User: The target is a RelE/ParE family toxin from a type II toxin-antitoxin system of Gammaproteobacteria. Its site takes in an N-terminal strand, the charged helix that follows and the C-terminal tail.

Target sequence: MKPVRFLETARDDVRREKHYYRRISPDLAKQFQHALEIAVKSAATQPLAMQVIENEIRRWPLNTFPHGVLYRNEDDFILVLAVFHPKQAPERWQSLPRT

Starting nanobody: EVQLVESGGGLVQAGGSLRLFCAASGFSVGFNRMAWLRQAPGKRREWVADITSEGITEYADSVKDRFTISRDNAKNTVSLQMNSLKPEDTAIYFCARVKRIVDFGFRVVERTIYYWGQGTQVTVSS

The two are predicted to dock like this:
């Protein structure tokens, strides 16, 4: 599988979502983390499996959670741009690098 | 279109205070690491302060305890409050968006700094 890199803001997305679920229950936070790890590893194993949606950005959905991993397939790694919840403010989508 | 517009610079006596403003458009300051940098005549640009998307602030040793970076997500602005100003603080001040890339262990492996404005001149007289 390809090496995985993250925008710092994508790491911040993960922290924020885990914190949210931890307040509901620690088990939900663990389930979220596990679903995220599976999605990221799947994207790194098959970087071209998902369609490009815009600006070379692809989306890998999480199991059992509504989120998606937004990523680009770079020459030597995949770059995770965001962990996006469909109900997040449009400004989060607009903040993603276009190139 | 992405823009950053710096303002609030001017001439001030040593020991005085000044507040800089940075207005952003085309992206949200609250979802990004934002920074202030400065460049004195004949010197390289140096980092002054930054604020993370989570609101955590960091400062260069030379300005720590004198400068405060803050942001207003509703107005989409970043500010730098500068107190106890010294002649050494004389520089053009730039607002910047900082893109950082981390590896799987979250170690920083790449950093890109963006400048989109002309900066704002701060001059501190003795």
């Amino acid at each position: 599988m390809k090496p995985v890199r993250f925008l710092e803001t994508a790491r911040d997305d993960v922290r924020r979502e885990k914190h949210y679920y931890r307040r509901i229950s620690p088990d939900l936070a663990k389930q979220f983390q596990h679903a995220l790890e599976i999605a990221v590893k799947s994207a790194a194993t098959q970087p071209l499996a998902m369609q490009v949606i815009e600006n070379e950005i692809r989306r890998w959905p999480l199991n059992t959670f509504p989120h998606g991993v937004l990523y680009r397939n770079e020459d030597d790694f995949i770059l995770v741009l965001a962990v996006f919840h469909p109900k997040q403010a449009p400004e989060r989508w607009q903040s993603l690098p276009r190139t | 279109e992405v823009q950053l517009v710096e303002s609030g610079g001017g001439l001030v006596q040593a020991g005085g205070s000044l507040r800089l403003f940075c207005a952003a458009s085309g992206f949200s300051v609250g979802f990004n690491r934002m920074a202030w940098l400065r460049q004195a005549p004949g010197k390289r640009r140096e980092w002054v302060a930054d604020i993370t998307s989570e609101g955590i602030t960091e400062y260069a040793d030379s300005v720590k305890d004198r400068f405060t970076i803050s942001r207003d997500n509703a107005k989409n602005t970043v500010s730098l409050q500068m107190n106890s100003l010294k002649p050494e603080d004389t520089a053009i001040y730039f607002c910047a968006r900082v893109k950082r890339i981390v590896d799987f262990g979250f170690r920083v492996v790449e950093r890109t700094i963006y400048y989109w404005g002309q900066g704002t001149q701060v001059t501190v007289s003795s």

How should I read the comparisons?

Reply: All structures and outcomes here are computed predictions, with no binding measured. Numbering runs sequentially along each chain, without an antibody scheme. Mutations are in the nanobody, and each variant is built on and compared with the best design so far.

User: What does V102A in CDR3 do?

Reply: It brings a large predicted loss. Val102 lies against target Phe6, and their backbones share a hydrogen bond. With alanine, the nanobody cannot be placed reliably, suggesting that valine's bulk supports this backbone pairing.

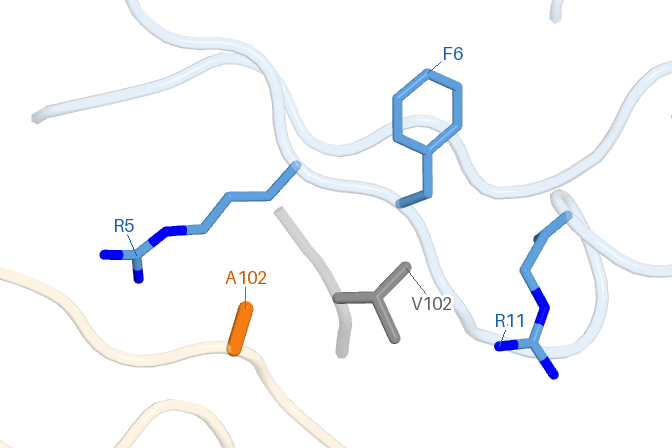
V102A is overlaid on the earlier pose, with the old side chain gray, the new one orange and target Arg5, Phe6 and Arg11 blue. Each close-up shows one of several predicted models, with close polar atoms joined by dashes; the discussion ignores those that don't recur across predictions.

User: And R97T, at the base of CDR3?

Reply: The modelled interaction gets weaker. Arg97 hydrogen-bonds to the backbone of target Ser95. Threonine is probably too short to reach it, and the binding position becomes uncertain.

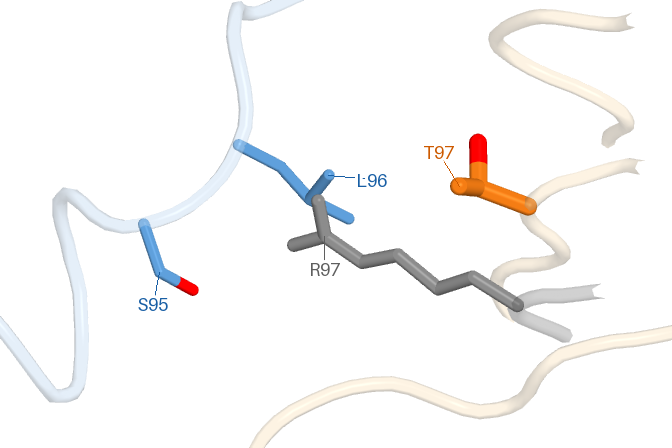
R97T is shown with target Ser95 and Leu96.

User: What about F106D in CDR3?

Reply: The modelled interface improves greatly. Phe106 rests on target Phe6 and Arg11, whereas aspartate forms salt bridges with target Arg11 and Arg15, so a negative charge appears to suit this basic patch. Binder Val102 also gains packing against target Glu8 and Arg11, and binder Lys99 against target Pro97. This becomes the best design so far.

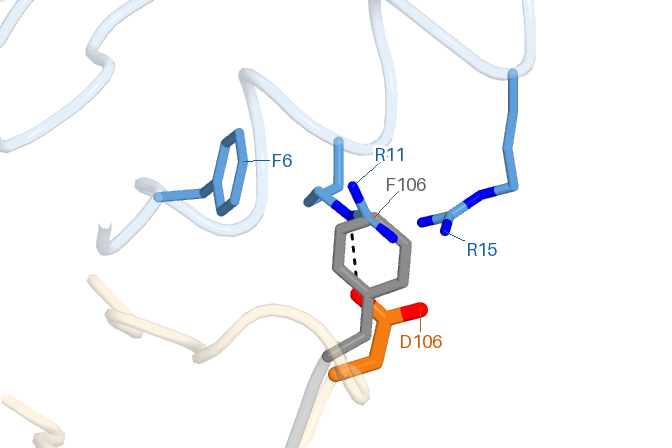
F106D is shown with target Phe6, Arg11 and Arg15.

User: How does F31Y in CDR1 fare?

Reply: The prediction is essentially unchanged. Either ring lies against target Glu91, Arg92 and Ser95, so the hydroxyl seems to add little, while binder Asp106 loses its bridge to target Arg15. Phe31 stays.

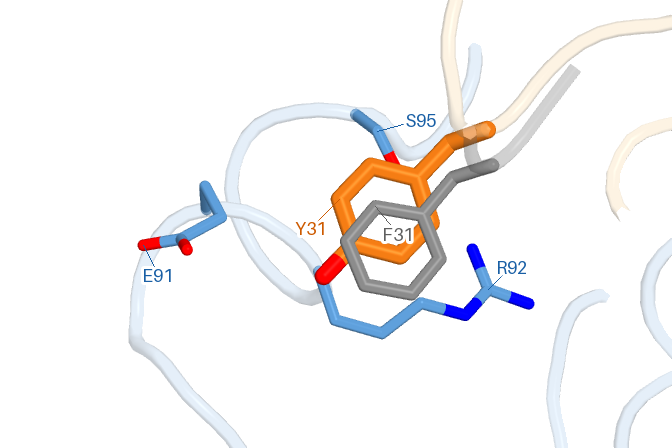
F31Y appears beside target Glu91, Arg92 and Ser95.

User: What about N32D, T52S, E54D and V109L together?

Reply: They score level with the best design so far and are not kept. In CDR2, Asp54 retains the bridge to target Arg15 and adds one to Arg16, but still sits near the like charge of target Asp12. Binder positions 32 and 52 remain peripheral, and leucine at 109 meets target Arg5 as valine does.

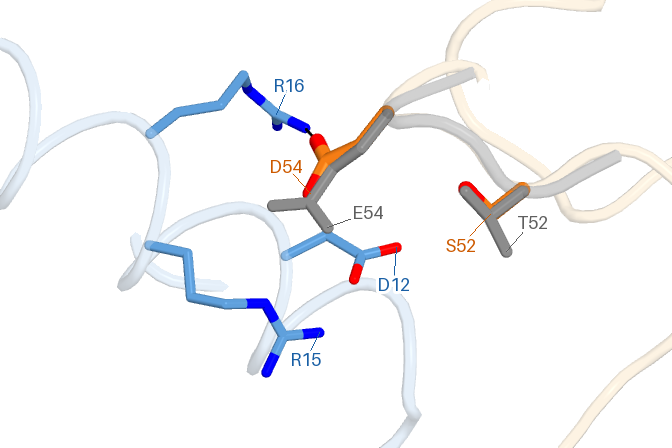
E54D and T52S are shown with target Asp12, Arg15 and Arg16.

User: And F31Y, K99V, F104W and V109L?

Reply: This is a predicted gain, and all four are carried forward. In CDR3, Phe104 contacts target Val4 and Phe6, while the larger tryptophan reaches from Phe6 to Leu36, Glu37 and Val40. Val99 keeps contact with target Pro97 but loses lysine's hydrogen bond to target Thr99. Tyr31 rests only on target Arg92, and Leu109 on target Arg5. Tryptophan's wider coverage is a plausible cause, though no variant isolates it.

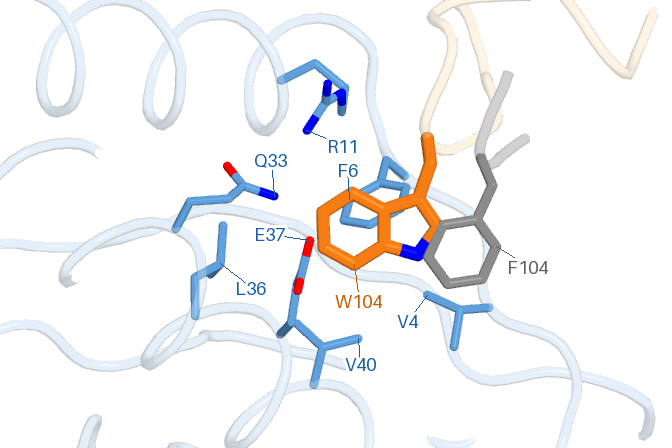
F104W is shown with target residues including Phe6, Leu36, Glu37 and Val40.

User: What happens with R100E in CDR3?

Reply: The nanobody is less likely to bind, by the model. The backbone hydrogen bond to target Glu8 survives, but arginine's salt bridge to that residue gives way to two neighbouring negative charges, which probably repel.

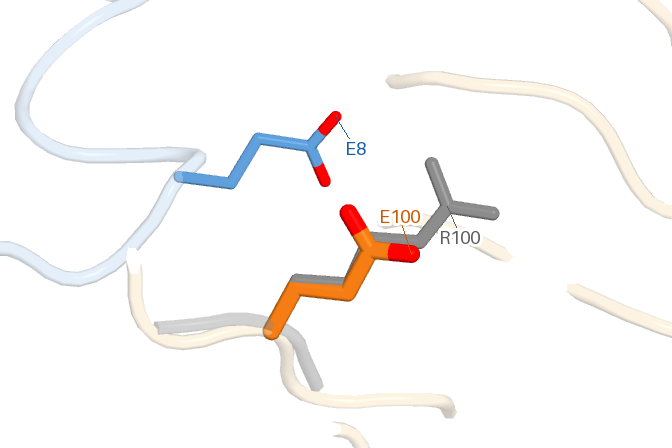
R100E appears beside target Glu8.

User: And R100Y, V102W, L109V and E110V?

Reply: The modelled interface deteriorates sharply, leaving no dependable placement. The mutations remove the charges that pair binder Arg100 with target Glu8 and binder Glu110 with target Arg5. Tryptophan may also crowd valine's place against target Phe6, but the individual effects cannot be separated.

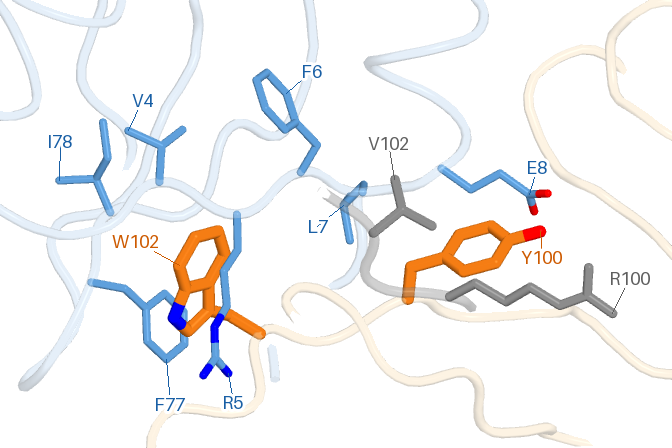
V102W and R100Y are overlaid on the earlier pose, near target residues Val4 through Glu8.

User: What does S53H in CDR2 do?

Reply: It scores below the best design so far. Like serine, histidine hydrogen-bonds to target Asp12, and it adds packing there and on Thr9. However, binder Glu54 loses its bridge to target Arg15, perhaps because the ring displaces the loop.

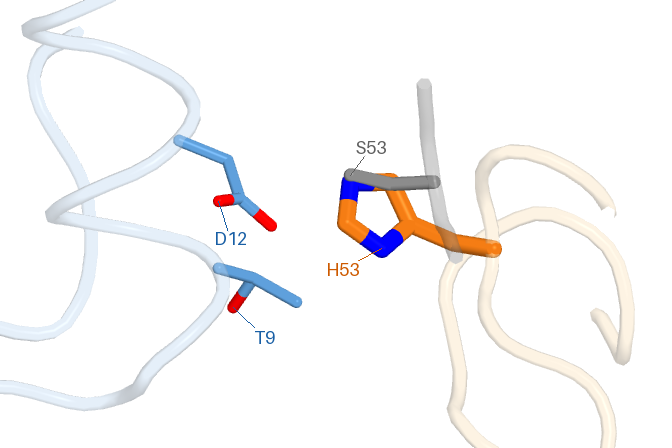
S53H is shown with target Thr9 and Asp12.

User: And Y114D in CDR3?

Reply: The modelled interaction gets stronger, and Asp114 is kept. Tyrosine has no consistent target contact and aspartate only grazes target Pro97, while binder Tyr31 gains contact with target Glu91. These small shifts do not clearly explain the gain.

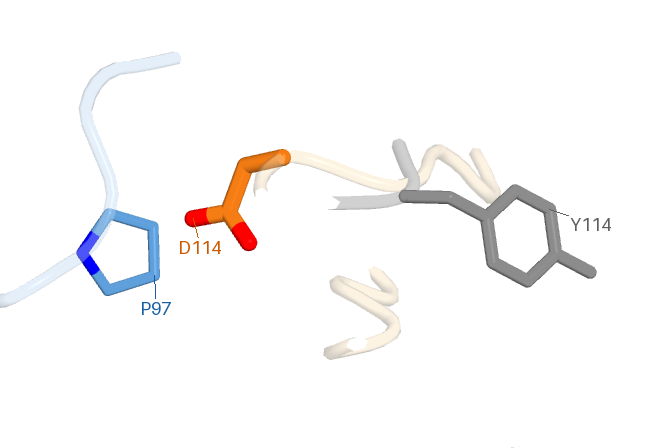
Y114D is shown near target Pro97, with the old binder overlaid on the new pose.

User: How about G26K, Y31L, W104K and L109Y?

Reply: Together they give a predicted loss. Leu31 keeps target Arg92 but loses Arg16 and Glu91, and Lys104 keeps target Phe6 but loses Val4, Glu37 and Val40. Position 26 drops its backbone hydrogen bond to target Ser95, while Tyr109 still meets target Arg5. Losing two broad aromatic surfaces may matter, though neither mutation is tested alone.

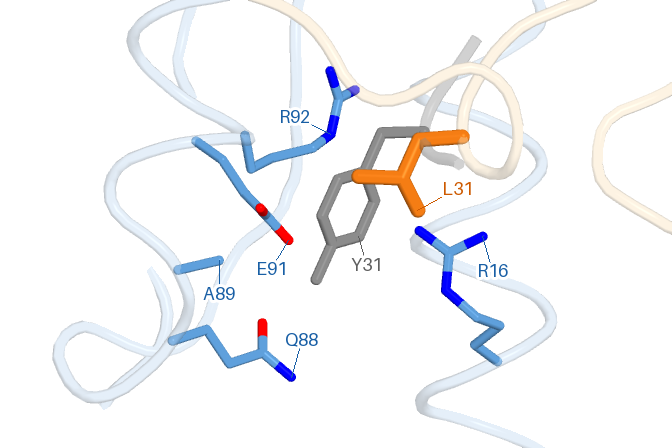
Y31L is shown with target residues including Arg16, Glu91 and Arg92.

User: What about S28H in CDR1?

Reply: It makes no appreciable difference to the prediction and is not kept. Serine skims target Glu91 and Gln94, and histidine settles against Glu91, apparently to little benefit.

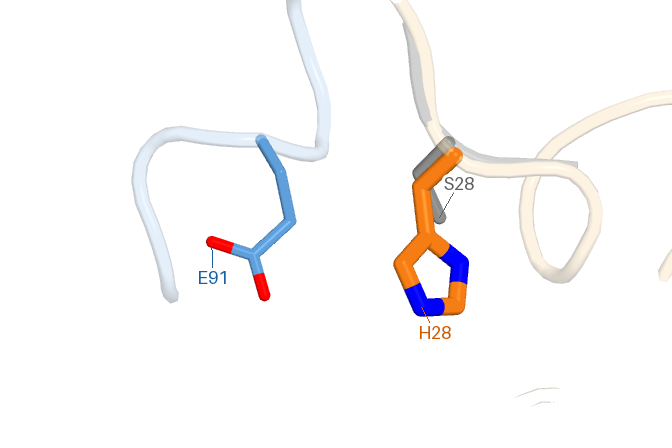
S28H appears beside target Glu91.

User: And F27A, N32E, I101T and D114Y?

Reply: This variant scores far below the best design so far. In CDR3, Ile101 spans target Arg5 and Leu79, but the smaller, polar threonine loses Leu79. Positions 27 and 32 remain marginal contacts, and hydrogen bonds from binder Gly26 and Ser53 to the target disappear. Lost hydrophobic packing and the reversal of the favorable Y114D may both contribute.

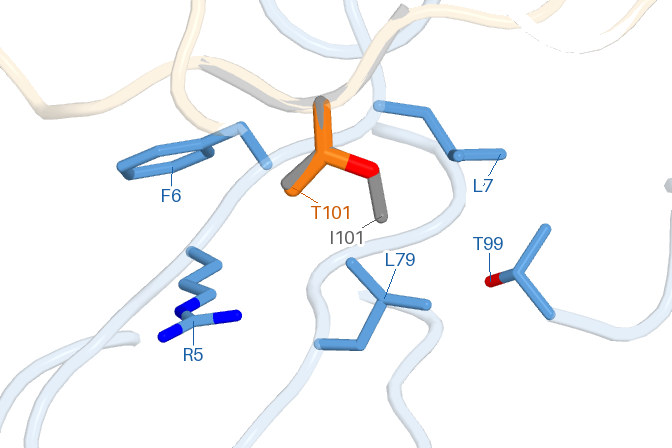
I101T is shown with target residues including Arg5, Leu7 and Leu79.

User: What does L109K in CDR3 do?

Reply: The modelled interaction holds steady, and Leu109 stays. Lysine lies against target Arg5 as leucine does, possibly using its hydrocarbon stem while the charges stay apart.

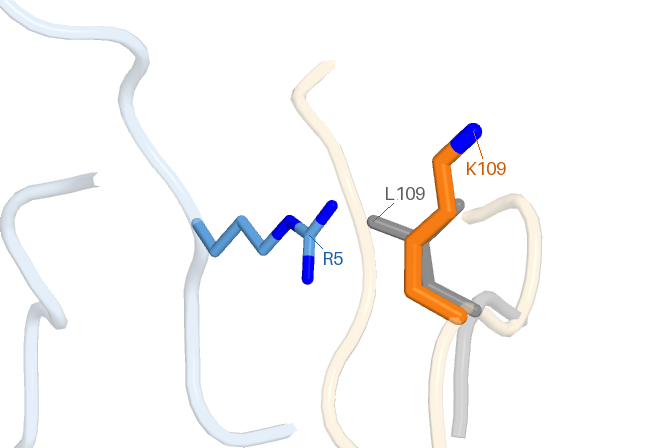
L109K appears beside target Arg5.

User: And G26L in CDR1?

Reply: There is no clear predicted gain or loss, so Gly26 stays. Both residues hydrogen-bond to target Ser95 through their backbone, which needs no particular side chain.

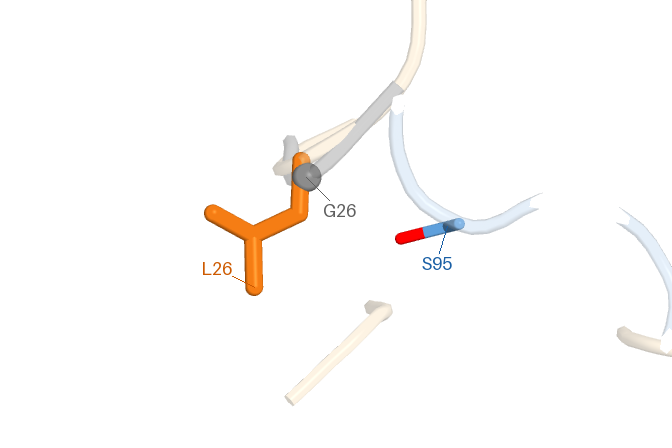
G26L appears beside target Ser95.

User: How do S28T, S53T, R107N and R111Q fare?

Reply: They score about the same and are not carried forward. Thr53 preserves serine's hydroxyl and its hydrogen bond to target Asp12. Position 28 still only brushes target Glu91 and Gln94, and CDR3 positions 107 and 111 make no lasting contact before or after.

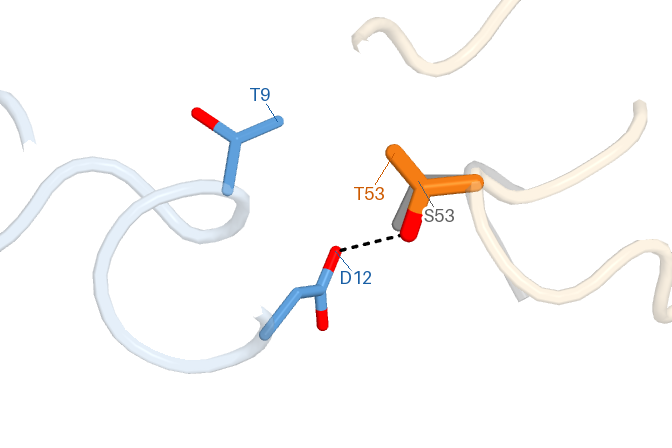
S53T is shown with target Thr9 and Asp12.

User: What about S53H now that the binder carries Asp114?

Reply: The modelled interaction again gets weaker. Histidine keeps the hydrogen bond to target Asp12, but binder Glu54 once more loses target Arg15, and binder Tyr31 loses target Arg16. Since threonine seems tolerated, the ring's bulk is a likely cause.

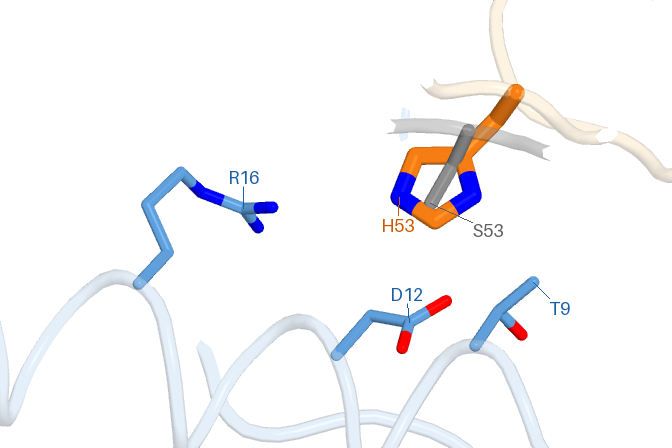
S53H is shown with target Thr9, Asp12 and Arg16.

User: Which design is best overall, and what does this target want?

Reply: The best carries F31Y, K99V, F104W, F106D, V109L and Y114D. It scores far above the start, with a confidently predicted interface.

Its sequence: EVQLVESGGGLVQAGGSLRLFCAASGFSVGYNRMAWLRQAPGKRREWVADITSEGITEYADSVKDRFTISRDNAKNTVSLQMNSLKPEDTAIYFCARVVRIVDWGDRVLERTIDYWGQGTQVTVSS

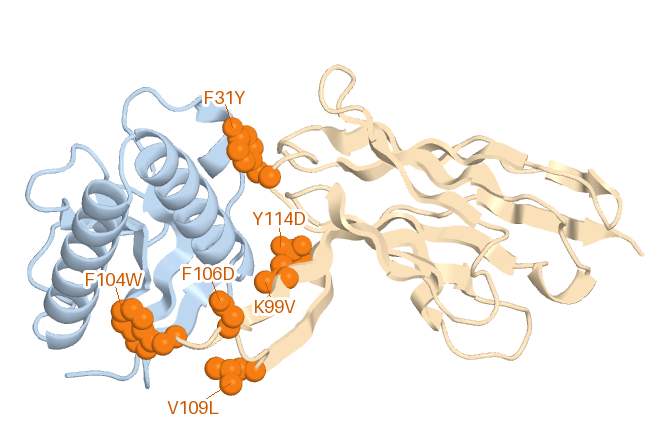
The whole complex shows the target pale blue and the binder pale orange, with side chains that differ from the start as orange spheres.

The predictions favor a CDR3 whose backbone pairs with the target's N-terminal strand. Its side chains supply a positive Arg100 for target Glu8, a hydrophobic Ile101 for target Leu79 and a compact Val102 for target Phe6. They also favor a negative charge at 106 for target Arg11 and Arg15, a long Arg97 reaching the target's tail and, for unclear reasons, Asp114. Aromatic rings at binder positions 31 and 104 look useful, though that evidence comes from combined mutations, and a small hydroxyl side chain at 53 suits target Asp12.

Binder positions 26, 28 and 109 tolerate some variety. The predictions disfavor shrinking 97 or 102, reversing the charge at 100 and placing histidine at 53.